Engineer: This site on a bacteriophage protein mixes aromatic side chains with acidic and polar loops. How does a helical minibinder cover the greasy parts while satisfying their polar neighbours?

Target: MIPASEARELAGPTIRERVEALEPLIRAAAEKKQRQIILHDWWANVGYEGGAAWKEAEKILKEFGYTLEFFYEERQFVDMYAIVRW

Starting binder: SRGARANALIQTLLKLLNALKAAAARARTVRQAETLIGENKSIISFLEGLVADPDIPEAEKKMYRLFIRVFEKTVEYLEREKEKAKAAGIDGNQ

Co-folded model of the target and the binder:
């Protein structure tokens, strides 16, 4: 029987833990009087817009008063990002 | 689970996209551009297969279509760089 700590490590971070990892970024932005953060890579940690993981992340963020949106911009390249707003 | 597989694939696609965009920015020769064009097109073909799969949810397919657009823009960039390299005579080693 593997230890519970090993089982948790194999499972990786929960969606809540992945959302809570945003706190330092949110705090830094708020200290600069900003009302949002733009996330070019983090969004993939909660999958795709409309998926189960994404919906769970939206729900957790809403519990703390934040919104989560996915965007893309097409210029010479396509840039994909998420925005968390308060 | 299937959701976990989709999430892992999307993380991999984002890493691959970033690596291929960085490689495209460094391409100097016709051969280098052609190699990267082929690699991007191979990924596009794989994603087109996922979009065609009736077992994949529409919301998930929407993300794969967006990745297809990303890799298509990289191909467009590389095609232009290939033409520049041809005009400059930088064909690469044959």
């Amino acid at each position: 029987m593997i230890p519970a700590s090993e089982a948790r490590e194999l499972a990786g971070p929960t969606i809540r833990e992945r959302v809570e990892a945003l706190e330092p970024l949110i705090r830094a932005a708020a200290e600069k009087k900003q009302r949002q953060i733009i996330l070019h890579d983090w969004w993939a940690n909660v999958g795709y817009e409309g998926g189960a993981a994404w919906k769970e992340a939206e729900k957790i963020l809403k519990e703390f008063g934040y919104t989560l949106e996915f965007f893309y911009e097409e210029r010479q390249f396509v840039d994909m990002y998420a925005i968390v707003r308060w | 689970s299937r959701g976990a597989r989709a999430n892992a694939l999307i993380q991999t696609l984002l890493k691959l996209l970033n690596a291929l965009k960085a490689a495209a920015a460094r391409a100097r020769t016709v051969r280098q551009a052609e190699t990267l064009i082929g690699e991007n097109k191979s990924i596009i073909s794989f994603l087109e297969g996922l979009v065609a799969d009736p077992d994949i949810p529409e919301a998930e397919k929407k993300m794969y279509r967006l990745f297809i657009r990303v890799f298509e823009k990289t191909v467009e960039y590389l095609e232009r760089e290939k033409e520049k390299a041809k005009a400059a005579g930088i064909d690469g080693n044959q």

Analyst: That depends on side-chain shape as well as chemistry. All structures and binding outcomes here are computed, not measured.

Engineer: In binder helix 1, N7 touches target G47, and L14 touches target D41 and W43. True or false: N7Q/L14I binds about as well as the starting baseline?

Analyst: False; predicted binding is far worse. Q7 hydrogen-bonds to target R18 and N45, I14 trades target D41 for A44, and binder Q11 loses a hydrogen bond. Neither mutation can be blamed alone.

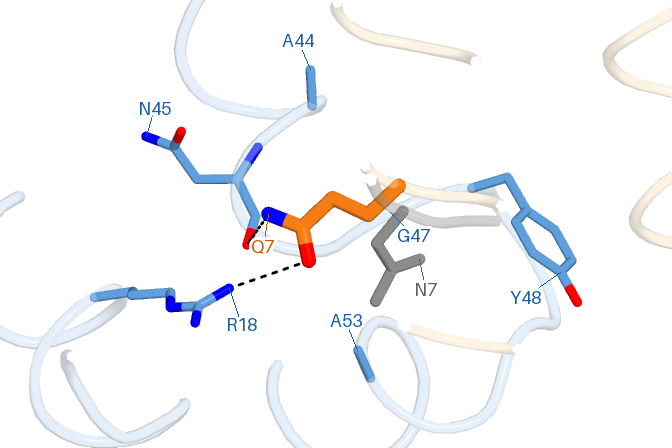
N7Q near target R18, N45 and G47, with the old side chain gray, the new one orange and target residues blue. Throughout, dashed lines are the polar contacts of just the one model drawn; some don't hold up in repeat predictions, and the text doesn't count them.

Engineer: Binder I10 rests against target W43 and Y48. Is I10M a worse binder?

Analyst: Yes, it is predicted to be worse. Methionine keeps only Y48, and binder Q11 and V70 each lose a contact. Branched isoleucine may fit this setting better.

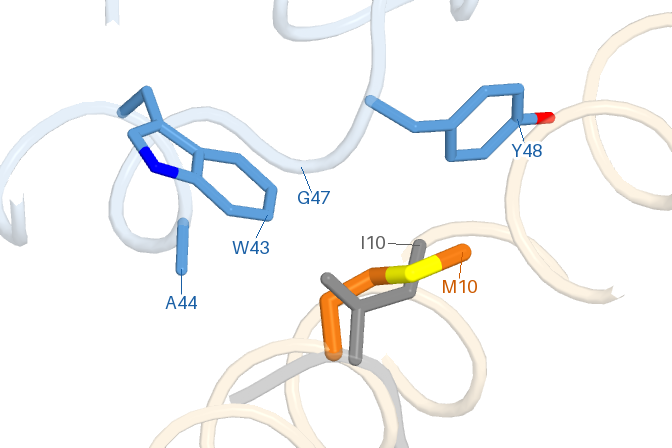
I10M beside target W43 and Y48.

Engineer: Does L14G/N18H reinforce the interaction? Binder L14 meets target D41 and W43, while N18 grazes D41.

Analyst: No, it likely undermines it severely. G14 has no steady contact, H18 remains peripheral, and binder I10 loses target W43. Glycine probably costs both packing and helix stability, though its effect is not isolated.

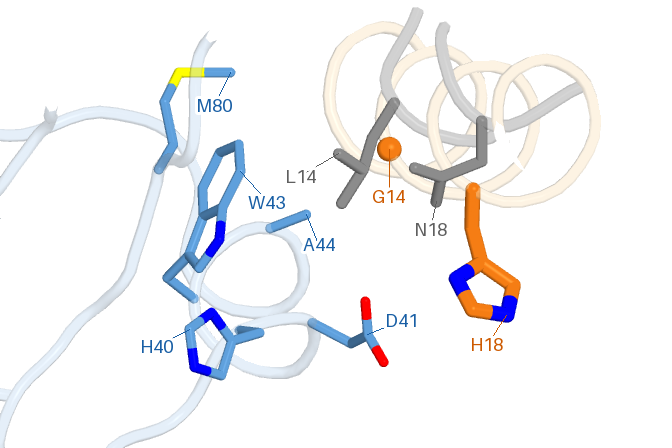
L14G/N18H near target D41 and W43.

Engineer: N18H/F67R pairs that peripheral position with one in helix 3, where F67 contacts target W43 and M80. Is binding about equal to the baseline's?

Analyst: No, it is computed to be far worse, although H18 hydrogen-bonds to target D41. R67 still meets W43 and M80, so a charge against nonpolar surface is a plausible cause.

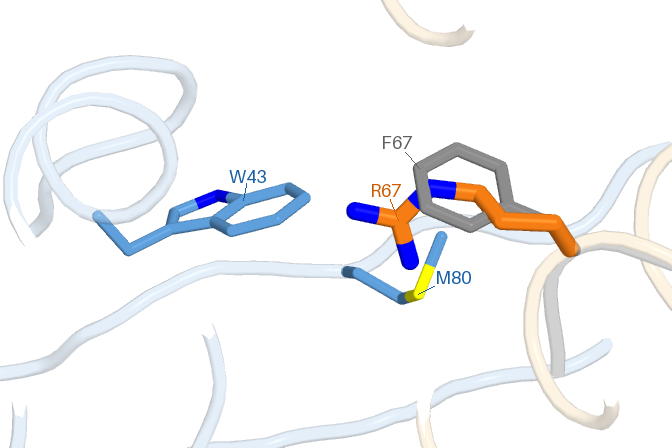
F67R against target W43 and M80.

Engineer: Binder Y77, in helix 3, lies against target Q76 and F77. Does Y77F weaken binding?

Analyst: No, predicted binding is about the same. Phenylalanine keeps both contacts, suggesting the hydroxyl adds little. The baseline retains tyrosine.

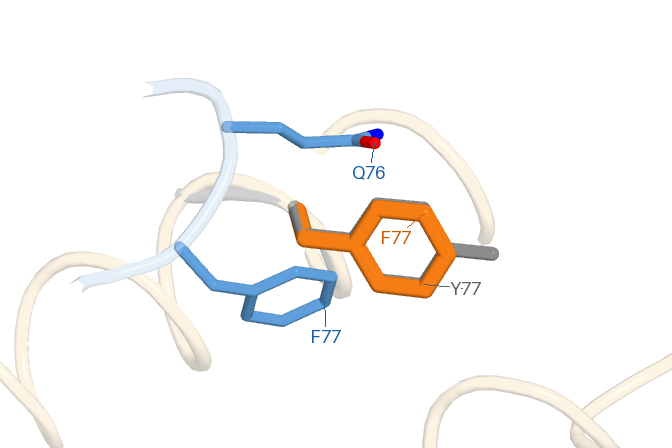
Binder Y77F beside target Q76 and F77.

Engineer: Is N7I likely to strengthen the interaction, replacing the asparagine against target G47?

Analyst: Yes, the predicted gain is large, and this mutant becomes the baseline. I7 packs against target V46, and binder I10 adds target A44 and G47. Better nonpolar packing apparently outweighs binder Q11's lost hydrogen bond to the A44 backbone.

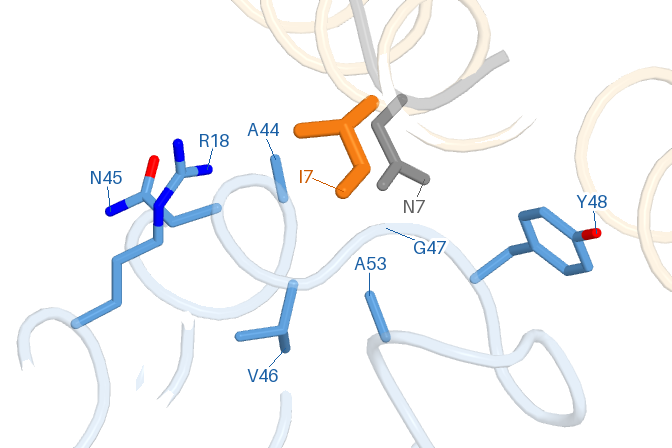
N7I near target N45, V46 and G47.

Engineer: L14F/P57I changes the leucine on target D41 and W43, plus a loop proline skimming target Y48. True or false: it matches the new baseline?

Analyst: False; modelled binding is worse. F14 adds target A44 and I57 stays marginal, but binder I10 and F67 both lose W43. The ring may crowd its neighbours.

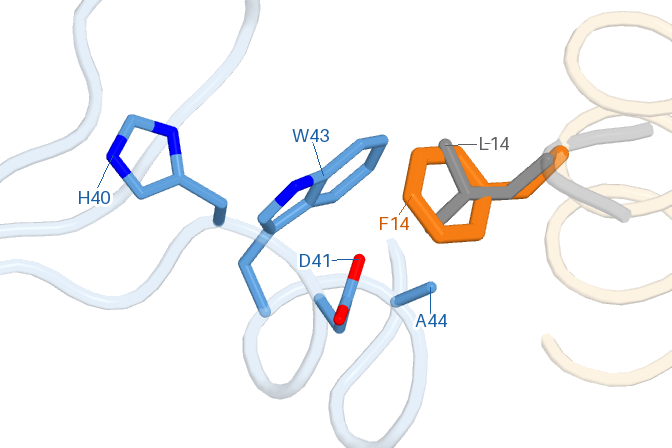
L14F near target D41, W43 and A44.

Engineer: Does replacing that same leucine alone, with L14Y, make a worse binder?

Analyst: Yes, according to the prediction. Tyrosine keeps leucine's partners, reaches target M80 and hydrogen-bonds to the target H40 backbone, yet binder F67 loses target W43. Extra contacts seemingly cannot offset an awkward fit.

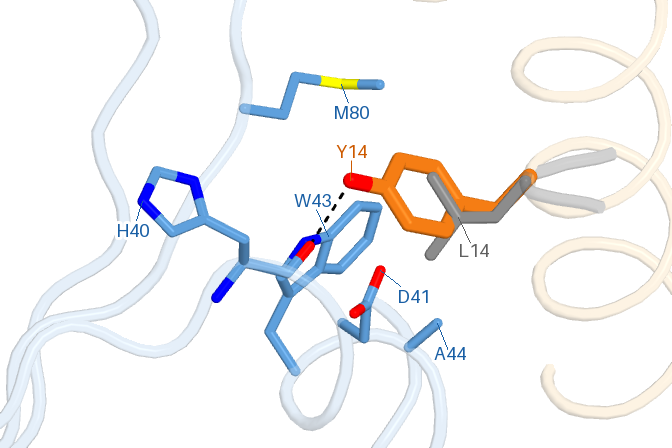
L14Y among target H40, D41, W43 and M80.

Engineer: Binder I10 now spans target W43, A44, G47 and Y48. Does I10S reinforce binding?

Analyst: No, it likely weakens it. Serine contacts only G47, hydrogen-bonding to its backbone, and binder I7 loses target V46. A small polar group probably covers too little surface.

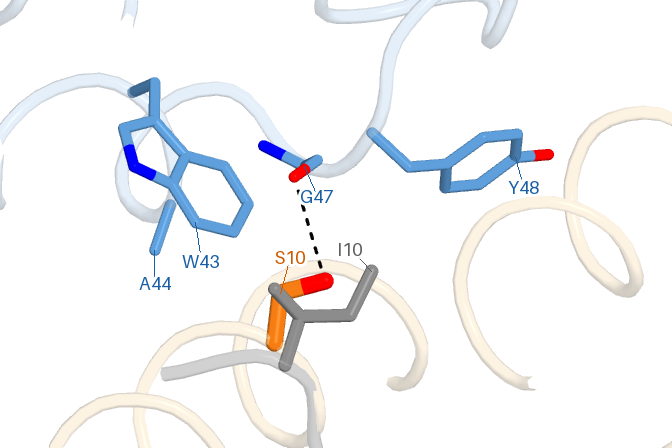
I10S near target W43, G47 and Y48.

Engineer: Binder N18 and helix 3's T74 only brush target D41 and F77, respectively. Does N18Y/T74V bind about like the baseline?

Analyst: No, it is predicted to bind better, and both mutations carry forward. Y18 packs against target D41 and hydrogen-bonds to it and the H40 backbone, while V74 settles on target F77. Tyrosine's reach and valine's nonpolar surface may both help.

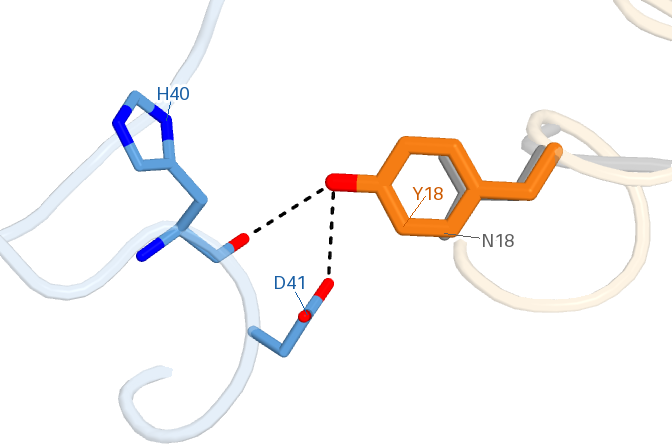
N18Y beside target H40 and D41.

Engineer: Binder I7 contacts target N45 and V46, and L14 still meets target D41 and W43. Is I7L/L14I worse?

Analyst: Yes, expected binding falls. L7 keeps only V46, I14 swaps D41 for target A44, and hydrogen bonds rearrange nearby. Both mutations preserve size, so branching probably matters at one or both positions.

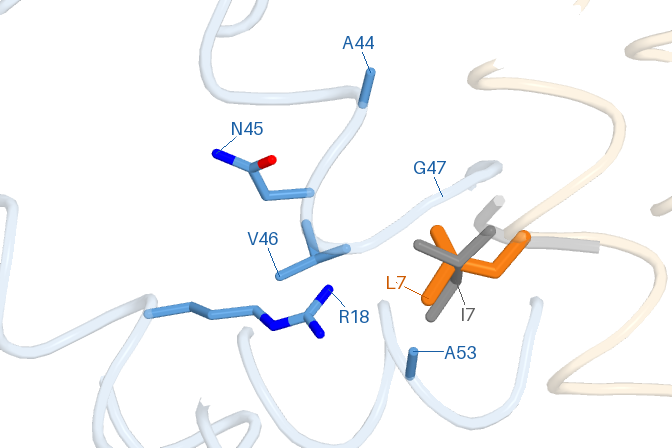
I7L near target N45 and V46.

Engineer: In helix 3, E60 touches target Y48, and L66 touches target F70, Y72 and M80. Does E60I/L66V strengthen the interaction?

Analyst: No, predicted binding drops sharply. I60 keeps Y48, but V66 loses F70. Valine may be too short, although removing glutamate could also matter.

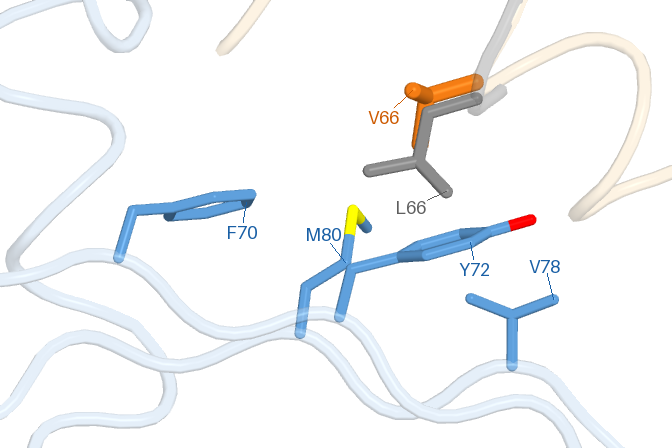
L66V among target F70, Y72 and M80.

Engineer: Binder A59 touches target Y48, and R69 forms a salt bridge with target E74. True or false: A59L/R69A leaves binding about level?

Analyst: False; it is modelled as far worse. L59 adds target G50, while A69 makes no lasting contact. The lost charge pair is a likely cause, though bulk at 59 may contribute.

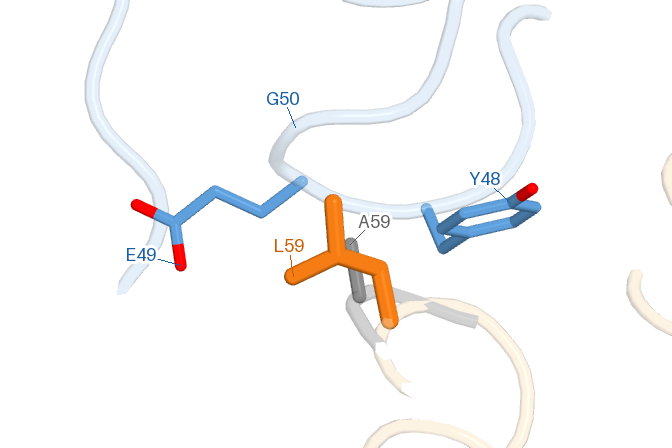
A59L near target Y48, E49 and G50.

Engineer: Binder E60 meets target Y48, while K73 touches target F77 and hydrogen-bonds to the target R75 backbone. Is E60M/K73T worse?

Analyst: Yes, far worse in the prediction. This mutant has no reliable modelled placement, so contacts cannot explain why.

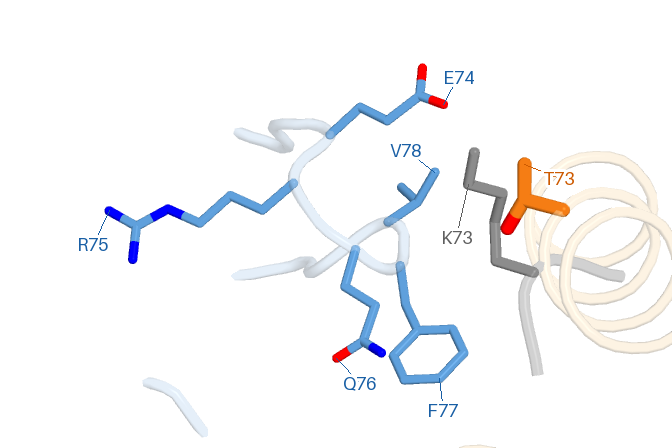
K73T near target E74, R75 and F77.

Engineer: Binder I10 covers target W43, A44, G47 and Y48, and V70 covers target V78 and M80. Does I10M/V70A reinforce binding?

Analyst: No, it likely leaves it about the same, and the baseline stays. M10 keeps G47 and Y48, and A70 keeps V78. The contacts don't explain why this pair is tolerated when I10M alone hurts the starting design.

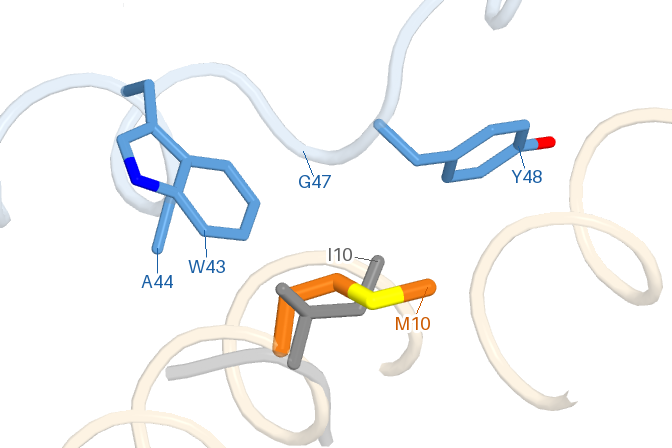
I10M near target W43, A44, G47 and Y48.

Engineer: Binder L17, in helix 1, scarcely reaches target M80, while F67 contacts target W43 and M80. Is L17Q/F67M on a par with the baseline?

Analyst: Yes, predicted binding is about equal, and neither mutation is kept. Q17 has no stable contact, M67 retains M80, and binder K21 gains a hydrogen bond to the target V78 backbone. Methionine may preserve enough nonpolar bulk.

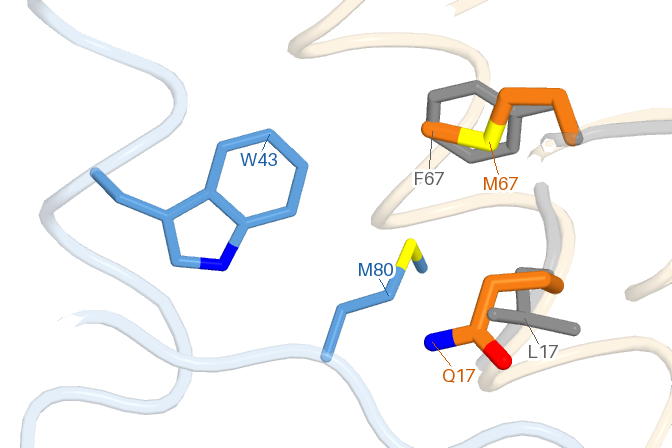
L17Q/F67M near target W43 and M80.

Engineer: F67V/K73Y changes that same phenylalanine and the lysine on target R75 and F77. Does binding suffer?

Analyst: Yes, the computed loss is large. The pose is too uncertain to supply new contacts or single out either mutation.

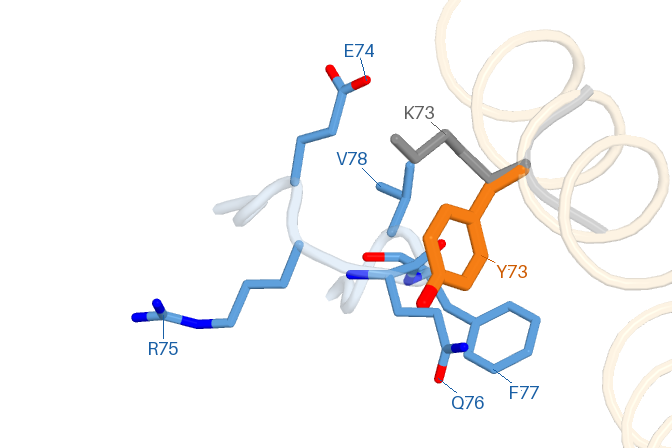
K73Y near target E74, R75 and F77, with the mutant laid onto the baseline's pose.

Engineer: Which design ranks highest overall?

Analyst: The one carrying N7I/N18Y/T74V, predicted to bind far better than the start, with a confidently modelled interface.

Its sequence: SRGARAIALIQTLLKLLYALKAAAARARTVRQAETLIGENKSIISFLEGLVADPDIPEAEKKMYRLFIRVFEKVVEYLEREKEKAKAAGIDGNQ

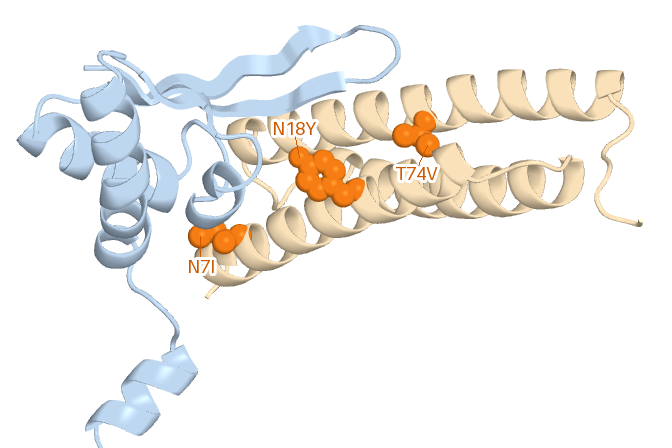
The final complex, with the target pale blue, the binder pale orange and side chains that differ from the start as orange spheres.

Engineer: What does this target want from a binder?

Analyst: On helix 1, the predictions favor isoleucine at 7 against target V46, isoleucine at 10 across target W43 and Y48, and leucine at 14 against target D41 and W43. They also favor hydrogen-bonding tyrosine at 18 together with helix 3's valine at 74, which meets target F77.

Along helix 3, the favored design places nonpolar M63, L66 and F67 over the target's W43, F70 and M80 patch, with R69 pairing with target E74 and K73 reaching the target R75 backbone. Binder positions 70 and 77 appear more forgiving.

The predictions argue against serine at 10 and aromatic bulk at 14. From paired mutations, and so less certainly, they also disfavor glycine or isoleucine at 14, charge at 67, shortening 66 or 67 to valine, and replacing binder E60, R69 or K73. An added hydrogen bond is no guarantee of better predicted binding when the surrounding packing suffers.